The target is PurS, a subunit of phosphoribosylformylglycinamidine synthase from Alphaproteobacteria.

Target sequence: MTSEETTFRFKVEVVLKNGVLDPQGEAIKQSININRLGNVLEAKQGKLFELSVSSKNIEYAIKDVEKICSDLLTNSVIEDYKYYEVSE

Starting antibody Fv, with heavy (HC) and light (LC) chains each numbered sequentially: VH: EVQLLESGGGLVQPGGSLRLSCAASGFTFSNYAMSWVRQAPGKGLEWVSAITMEEGSTYYADSVKGRFTISRDNSKNTLYLQMNSLRAEDTAVYYCVKDDTKSIEIGPLEMDSWGRGTTVTVSS VL: QSVLTQPPSVSEAPGQRVTIACSGSSSLTDDLSFSWYQQLPGKAPTLLIYYSDDRPSGVSDRFSGSKSGTSASLAISGLQSEDEADYYCAAYDFKLKVLVFGGGTKVTVL

Computed backbone of the complex, before any changes:
Amino acid sequence: MTSEETTFRFKVEVVLKNGVLDPQGEAIKQSININRLGNVLEAKQGKLFELSVSSKNIEYAIKDVEKICSDLLTNSVIEDYKYYEVSE
Amino acid sequence: EVQLLESGGGLVQPGGSLRLSCAASGFTFSNYAMSWVRQAPGKGLEWVSAITMEEGSTYYADSVKGRFTISRDNSKNTLYLQMNSLRAEDTAVYYCVKDDTKSIEIGPLEMDSWGRGTTVTVSS
Amino acid sequence: QSVLTQPPSVSEAPGQRVTIACSGSSSLTDDLSFSWYQQLPGKAPTLLIYYSDDRPSGVSDRFSGSKSGTSASLAISGLQSEDEADYYCAAYDFKLKVLVFGGGTKVTVL
Repeated sequence: MTSEETTFRFKVEVVLKNGVLDPQGEAIKQSININRLGNVLEAKQGKLFELSVSSKNIEYAIKDVEKICSDLLTNSVIEDYKYYEVSE
Repeated sequence: EVQLLESGGGLVQPGGSLRLSCAASGFTFSNYAMSWVRQAPGKGLEWVSAITMEEGSTYYADSVKGRFTISRDNSKNTLYLQMNSLRAEDTAVYYCVKDDTKSIEIGPLEMDSWGRGTTVTVSS
Repeated sequence: QSVLTQPPSVSEAPGQRVTIACSGSSSLTDDLSFSWYQQLPGKAPTLLIYYSDDRPSGVSDRFSGSKSGTSASLAISGLQSEDEADYYCAAYDFKLKVLVFGGGTKVTVL
């Protein structure tokens, strides 16, 4: 009996929910307009995480990623996340 | 509270078409994969189609490929199923289903919310 | 035949434990995630188990799931009359990117 683990790689995108105030996005929009860099109607900022997860199989890796996202990387009241597996 | 309200079912002759709609509320619709699952009278569940989040990829069961088209309108929070070339074996209650999976690619792992269904009857 | 095979029915007395087997055919790969659904008479299905052994919030810990290879099992302990329903397993195959349902198992409380 051996426990063999594989490395799974993910990218996680975290953004604010619709309707949640984004002060930094608003400040970026104002700066773009003041500096005449374009006519931007909306700017929203998010976070990107890259994770390498050691796990027995893809099902367990996904369970771990979702727990990490919900318990640590996001505030579920104001943020949404999505993720995908990457090769390499 | 998640709510899923299906509509567009009815009686149709073989070879006919119907478009099902599912109005969604209580969650950010565009962030979730959605599915259609059907149940023929007195029979079990059969997965029909799924669409991933955003303007997503679509997936179909072999029994409906080429005849059914799933789509979503994220601006209206509405899921659709266009059913063409209907057959008697398509007779079923059709459920709109939300999947709580956050993966961009993968849909139906965690079908946590189901509508009440809309009935499609294909009969001459 | 069915890609996922479940017994058509199981019965047990109140307070007892019942298990429902779900056996995958060779057409599935070994990268599977199982889920279980309860359908009360006349109602839409509800999710009991996902990722093979996780319970959603609000689902009693009397329900438990397990996976072994291409097979899964749902256990209901402390059987109650309100558990009388149809139970469906489903499997998602990560390689084939398909979801299939079992034929369903009717649970009767004696």

All structures and effects described here come from computation, and none has been measured experimentally.

## Candidate 1

The starting design is the first template. Its LC Ser33 hydrogen-bonds to target Glu59, and LC Phe94 packs against helix residues Ile58, Glu59 and Ile62. What does LC S33D + F94Y do?

The pair is predicted to be strongly deleterious. No reliable binding pose emerges, though repulsion between the new aspartate and Glu59 is a plausible contributor.

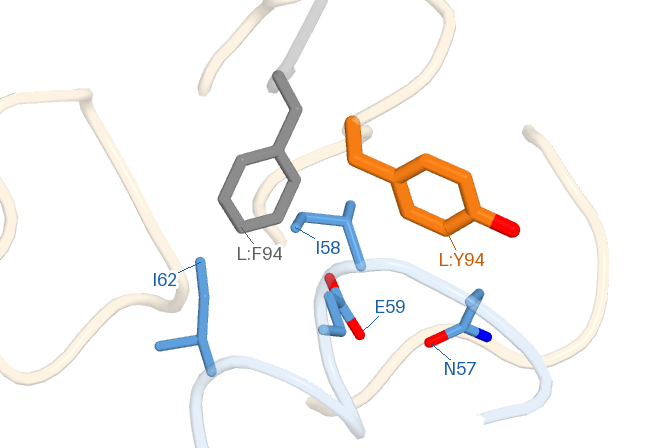
LC F94Y near target Ile58, Glu59 and Ile62, with the old side chain gray, the new one orange and target residues blue. Throughout, dashed lines are the polar contacts of just the one model drawn; some don't hold up in repeat predictions, and the text doesn't count them.

## Candidate 2

HC Lys102 lies against target Tyr81 and Tyr83, sharing a backbone hydrogen bond with the latter. How does HC K102V + LC S33R fare, which also replaces the serine bonded to Glu59?

The prediction is strongly deleterious, and the complex cannot be modelled with confidence. Arginine complements Glu59 in charge, so its bulk or the shorter valine may be responsible.

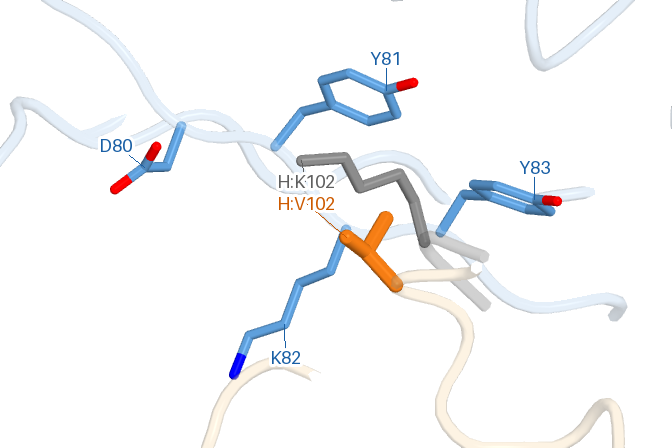
HC K102V beside target Tyr81, Lys82 and Tyr83.

## Candidate 3

HC Thr101 grazes target Glu66, while LC Ser52 hydrogen-bonds to Glu59. What follows from placing positive charges near both with HC T101R + LC S52K?

This is predicted to be deleterious. HC Arg101 gains a salt bridge to Glu66 and a hydrogen bond to Tyr83, but LC Lys52 only brushes the target. The LC Asp53 salt bridge to target Lys63 also disappears, so the losses may outweigh the gains.

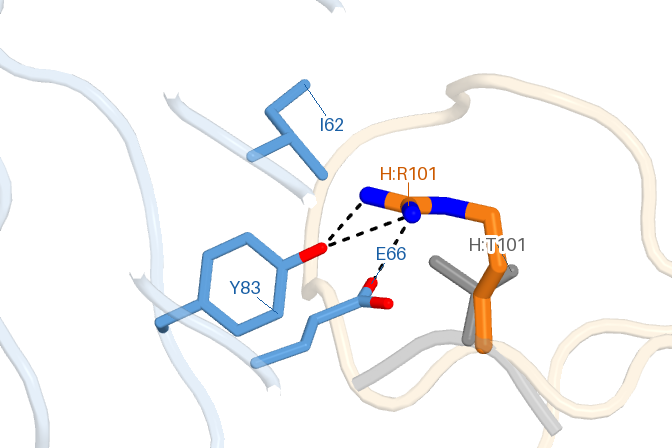
HC T101R with target Ile62, Glu66 and Tyr83.

## Candidate 4

HC Met53 rests on target Lys82, and LC Pro56 has no lasting contact. Does HC M53R + LC P56H make a difference?

Its predicted effect is neutral. HC Arg53 keeps the packing and adds a hydrogen bond to the target's Tyr81 backbone, while LC His56 makes no stable contact. The template stays unchanged.

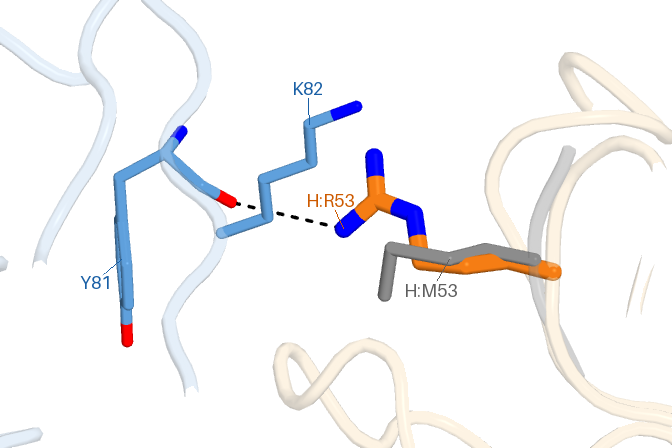
HC M53R next to target Tyr81 and Lys82.

## Candidate 5

HC Lys102 touches the target's Tyr81 and Tyr83, and LC Phe94 covers Ile58, Glu59 and Ile62. What if both become aliphatic, in HC K102I + LC F94L?

The candidate is predicted to be strongly deleterious. With no dependable pose to inspect, the cause cannot be assigned to either mutation.

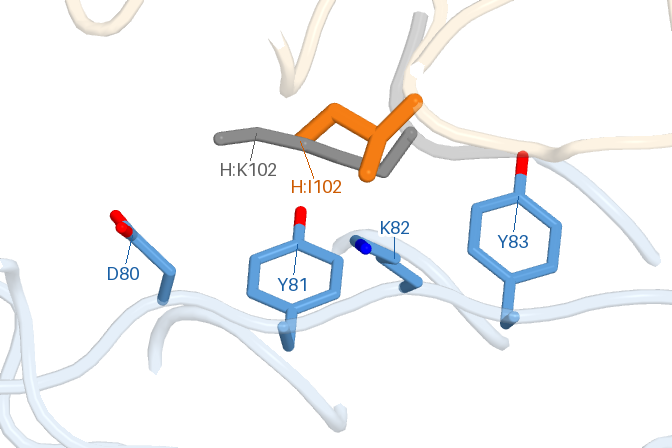
HC K102I among target Asp80, Tyr81, Lys82 and Tyr83.

## Candidate 6

HC Ile104 packs on target Lys82 and Tyr84 and makes a backbone hydrogen bond with Tyr83. LC Thr29 has no steady partner. What comes of HC I104R + LC T29S?

The combination is predicted to be beneficial and becomes the template. HC Arg104 preserves the old contacts and reaches target Glu13 for a salt bridge, despite the like charge of nearby Lys82. LC Ser29 still has no partner. The bridge is a plausible explanation, although neither mutation is tested alone.

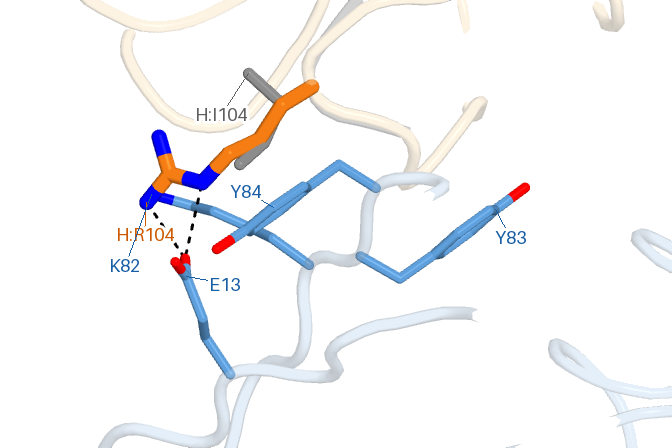
HC I104R with target Glu13, Lys82, Tyr83 and Tyr84.

## Candidate 7

In this template, HC Asn31 touches and hydrogen-bonds to target Lys82, and LC Ser33 still bonds to Glu59. How do the larger side chains of HC N31W + LC S33Q compare?

They are predicted to be strongly deleterious, leaving the binding pose uncertain. Either site may lack room for the added bulk.

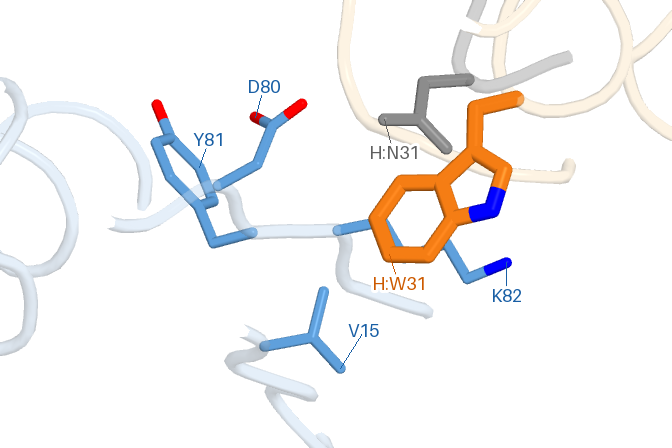
HC N31W near target Val15, Asp80, Tyr81 and Lys82.

## Candidate 8

LC Tyr51 spans target Ile62, Lys63 and Glu66, hydrogen-bonding to the last. With HC Lys102 still against Tyr81 and Tyr83, what does HC K102I + LC Y51R bring?

A deleterious effect is predicted. HC Ile102 retains the lysine's contacts and adds Lys82. LC Arg51 forms a salt bridge with Glu66 but leaves Ile62, and HC Arg104 loses some packing. The new charge pair may be a poor exchange for a ring lying across the helix.

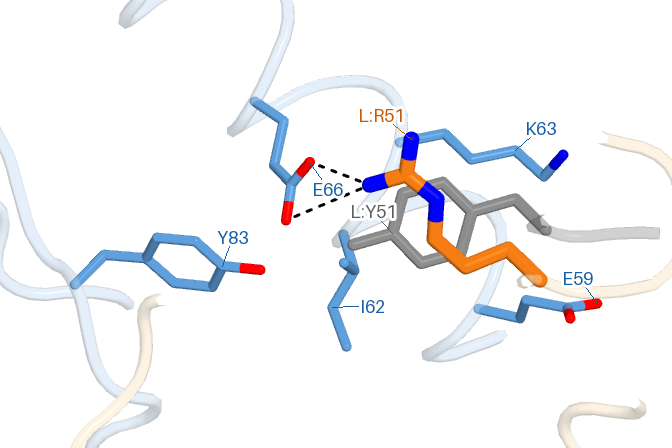
LC Y51R beside target Ile62, Lys63 and Glu66.

## Candidate 9

LC Asp53 forms a salt bridge with target Lys63, and LC Phe94 sits on Ile58, Glu59 and Ile62. Where does LC D53W + F94L lead?

The result is predicted to be strongly deleterious. LC Trp53 trades the bridge for packing on target Tyr60, and LC Leu94 no longer reaches Ile62. Both losses could weaken the modelled hold on the helix.

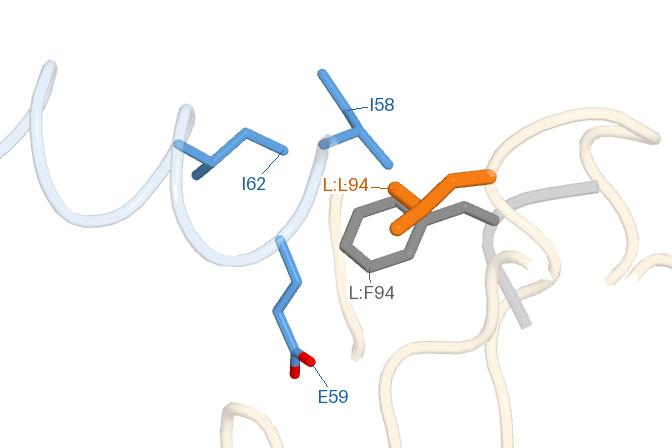
LC F94L against target Ile58, Glu59 and Ile62.

## Candidate 10

The hydroxyls of LC Ser33 and LC Tyr51 bond to target Glu59 and Glu66, respectively. What happens when LC S33D + Y51F removes both?

The change is predicted to be strongly deleterious. LC Phe51 keeps the ring's packing without the hydrogen bond, while LC Asp33 loses steady contact altogether, perhaps repelled by Glu59.

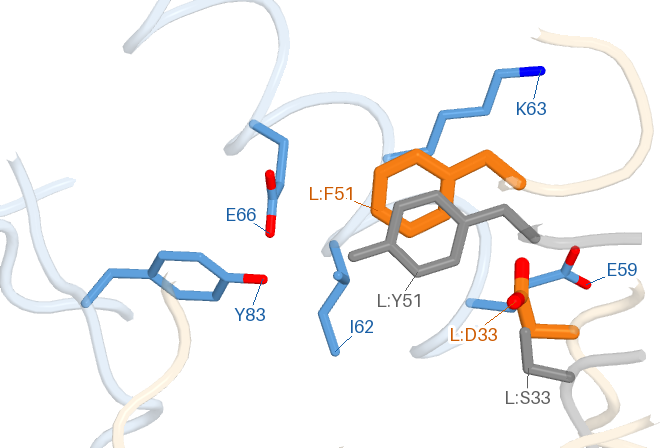
LC Y51F and S33D with target Glu59, Ile62, Lys63 and Glu66.

## Candidate 11

What about LC Y51F + D53T, which alters the tyrosine bonded to target Glu66 and the aspartate paired with Lys63?

Here the prediction is neutral, and the template is retained. LC Phe51 packs as before, and LC Thr53 replaces the salt bridge with a hydrogen bond to Lys63. The tyrosine hydroxyl appears dispensable, which points to S33D as the main problem in the previous candidate.

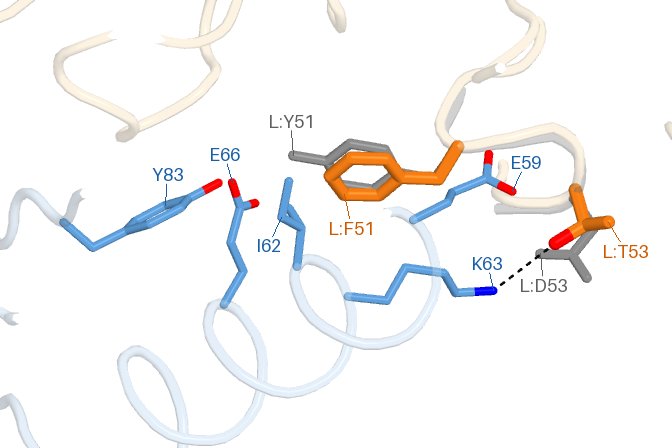
LC Y51F and D53T with target Glu59, Ile62, Lys63 and Glu66.

## Candidate 12

HC Thr101 has no persistent contact in this template, while HC Arg104 bridges to target Glu13. What is the effect of HC T101S + R104I, which restores the original isoleucine?

It is predicted to be neutral and is not adopted. HC Ser101 skims Glu66, and HC Ile104 gives up Glu13 while keeping the Lys82, Tyr83 and Tyr84 contacts. The bridge therefore seems optional, and the contacts do not fully explain the gain in candidate 6.

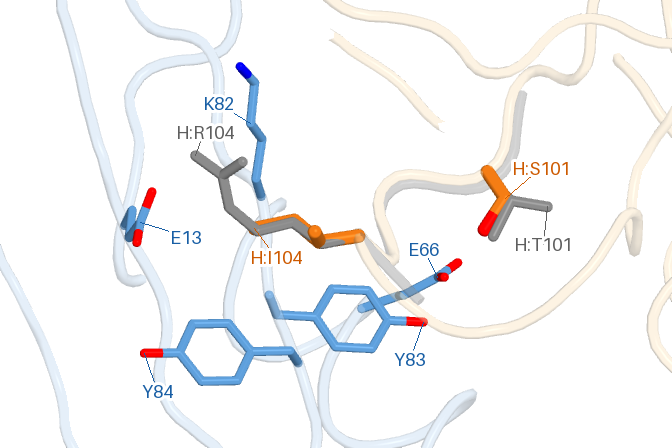
HC R104I and T101S with target Glu13, Glu66, Lys82, Tyr83 and Tyr84.

## Candidate 13

LC Asp31 and LC Phe94 both touch target Ile58, with the ring extending to Glu59 and Ile62. How does the more hydrophobic LC D31I + F94W perform?

The pair is predicted to be deleterious. LC Trp94 keeps the phenylalanine's partners, but LC Ile31 contacts target Asn57 instead of Ile58, and HC Arg104 stops packing on Glu13. A subtle shift in fit may be the cost.

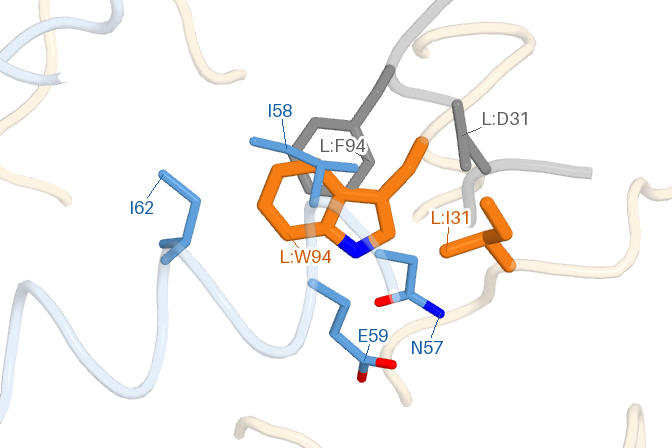
LC F94W and D31I with target Asn57, Ile58, Glu59 and Ile62.

## Candidate 14

HC Gly107 makes no regular contact, and HC Glu110 sits near the like-charged target Glu66. What results from HC G107Y + E110K?

These mutations are predicted to be beneficial, and both join the template. HC Tyr107 packs on target Ile62, and HC Lys110 forms a salt bridge with Glu66. HC Ser103 also gains a hydrogen bond to the Tyr83 backbone, while LC Phe94 leaves Glu59. Added hydrophobic contact and the switch from repulsion to attraction could each contribute.

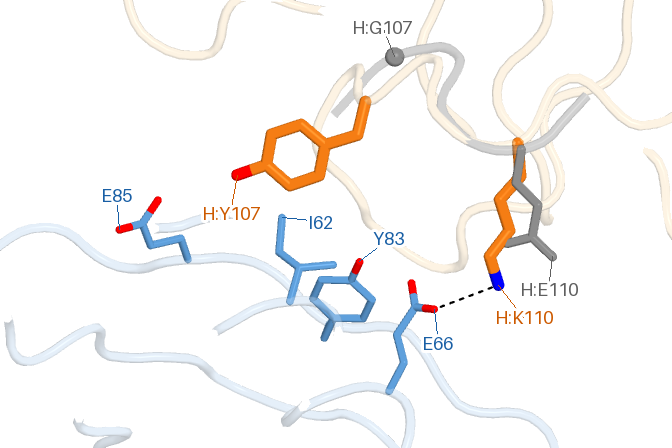
HC G107Y and E110K with target Ile62, Glu66, Tyr83 and Glu85.

## Candidate 15

HC Thr101 now lightly touches target Glu66 and Tyr83, and HC Pro108 has no stable partner. Does HC T101G + P108L matter?

The predicted outcome is neutral, so the template stands. Neither new residue holds a contact, suggesting that these side chains contribute little directly, even though both mutations could loosen the loop.

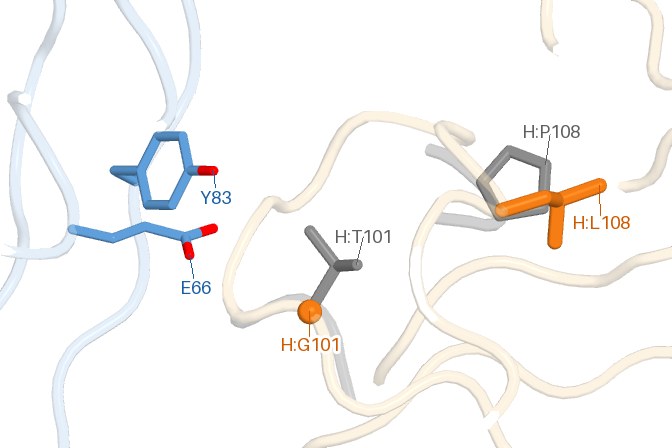
HC T101G and P108L with target Glu66 and Tyr83.

## Candidate 16

HC Arg104 pairs with target Glu13 and lies on Lys82 and Tyr84, while LC Phe94 covers Ile58 and Ile62. How does HC R104Y + LC F94L turn out?

It is predicted to be strongly deleterious. HC Tyr104 keeps the strand contacts and hydrogen-bonds to Glu13, but LC Leu94 again misses Ile62, and HC Lys102 loses its packing on Tyr83. Since the Glu13 bridge seemed optional, the leucine or the tyrosine's bulk is the likelier cause.

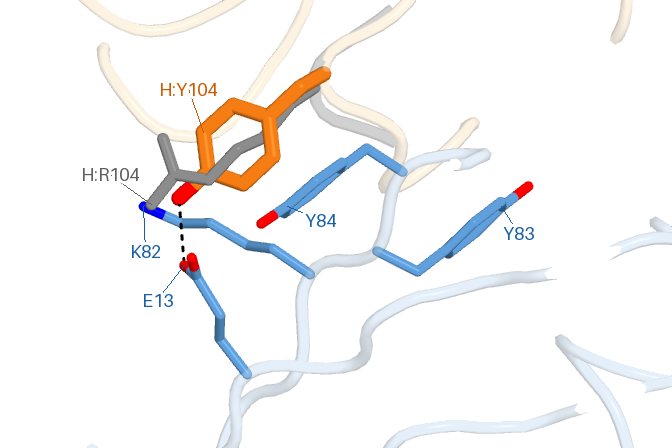
HC R104Y beside target Glu13, Lys82, Tyr83 and Tyr84.

## Candidate 17

What happens with HC R104W + LC Y51D, replacing the arginine paired with target Glu13 and the ring across Ile62, Lys63 and Glu66?

A strongly deleterious effect is predicted. HC Trp104 packs broadly on the strands without a salt bridge. LC Asp51 abandons Ile62 and lies close to Glu59 and Glu66, and the HC Lys110 bridge disappears. Repulsion at this acidic helix face probably contributes.

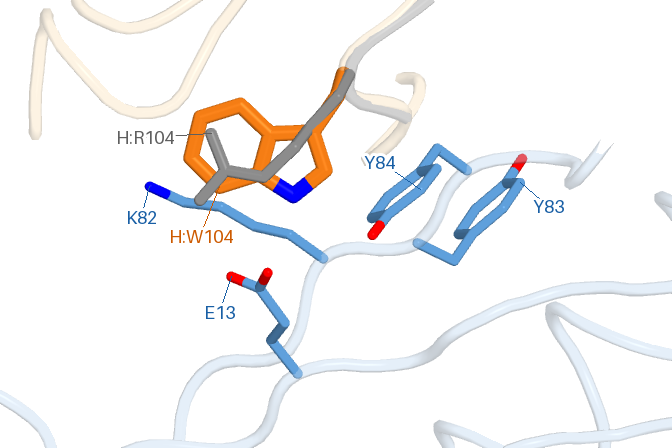
HC R104W against target Glu13, Lys82, Tyr83 and Tyr84.

## Candidate 18

HC Lys102 still packs on target Tyr81 and Tyr83, while LC Leu32 just brushes Glu59. What does HC K102I + LC L32I change?

The candidate is predicted to be deleterious. LC Ile32 remains peripheral, and HC Ile102 keeps the backbone bond but packs on Lys82 instead of Tyr83. Lysine's long, unbranched chain may suit this site better, although the mutation is never isolated.

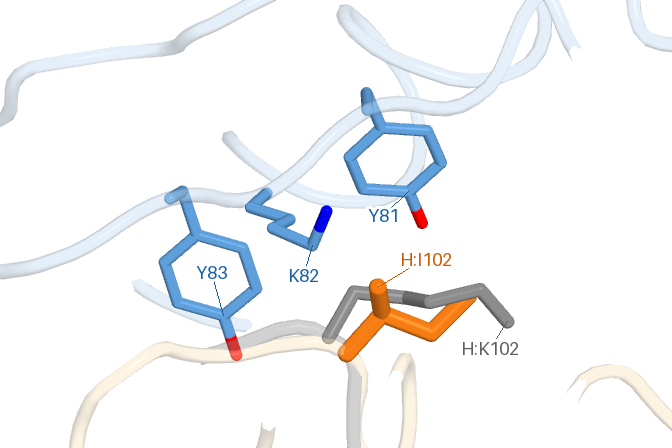
HC K102I with target Tyr81, Lys82 and Tyr83.

## What the target favors

The best design is candidate 14, carrying HC I104R + G107Y + E110K and LC T29S. It is predicted to improve on the start, with moderate confidence in its modelled interface.

Final sequence: VH: EVQLLESGGGLVQPGGSLRLSCAASGFTFSNYAMSWVRQAPGKGLEWVSAITMEEGSTYYADSVKGRFTISRDNSKNTLYLQMNSLRAEDTAVYYCVKDDTKSREIYPLKMDSWGRGTTVTVSS VL: QSVLTQPPSVSEAPGQRVTIACSGSSSLSDDLSFSWYQQLPGKAPTLLIYYSDDRPSGVSDRFSGSKSGTSASLAISGLQSEDEADYYCAAYDFKLKVLVFGGGTKVTVL

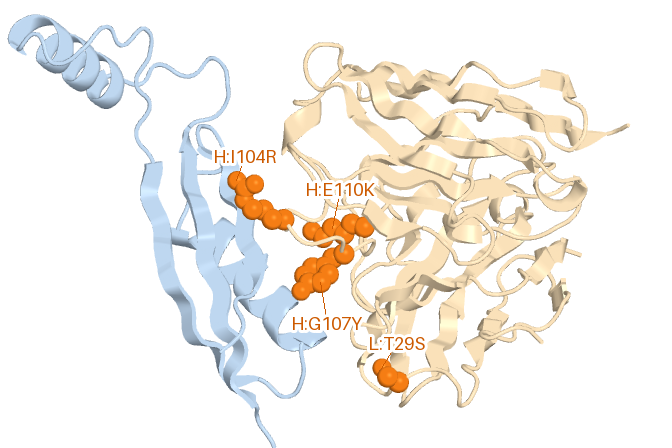
The final complex, with the target pale blue, the binder pale orange and side chains that differ from the start as orange spheres.

Along the target's Tyr81 to Tyr84 strand, the predictions favor backbone hydrogen bonds from HC residues 102 to 104 to Tyr83. They prefer lysine at HC 102 and arginine or isoleucine at HC 104, while HC Asn31, Met53 and Glu54 surround target Lys82.

On the helix, they favor aromatic rings around target Ile62, supplied by LC Tyr51 or Phe51, LC Phe94 and HC Tyr107. Target Glu59 suits small hydrogen-bonding serines at LC 33 and 52, supported by LC Lys67. Target Lys63 accepts aspartate or threonine at LC 53, and Glu66 pairs well with lysine at HC 110.

The predictions discourage acidic side chains facing Glu59 or Glu66, and giving up ring packing for a salt bridge. Every candidate that replaces LC Ser33, LC Phe94 or HC Lys102, or puts an aromatic at HC 104, fares worse. Because mutations always come in pairs, these patterns remain inferences about any single position.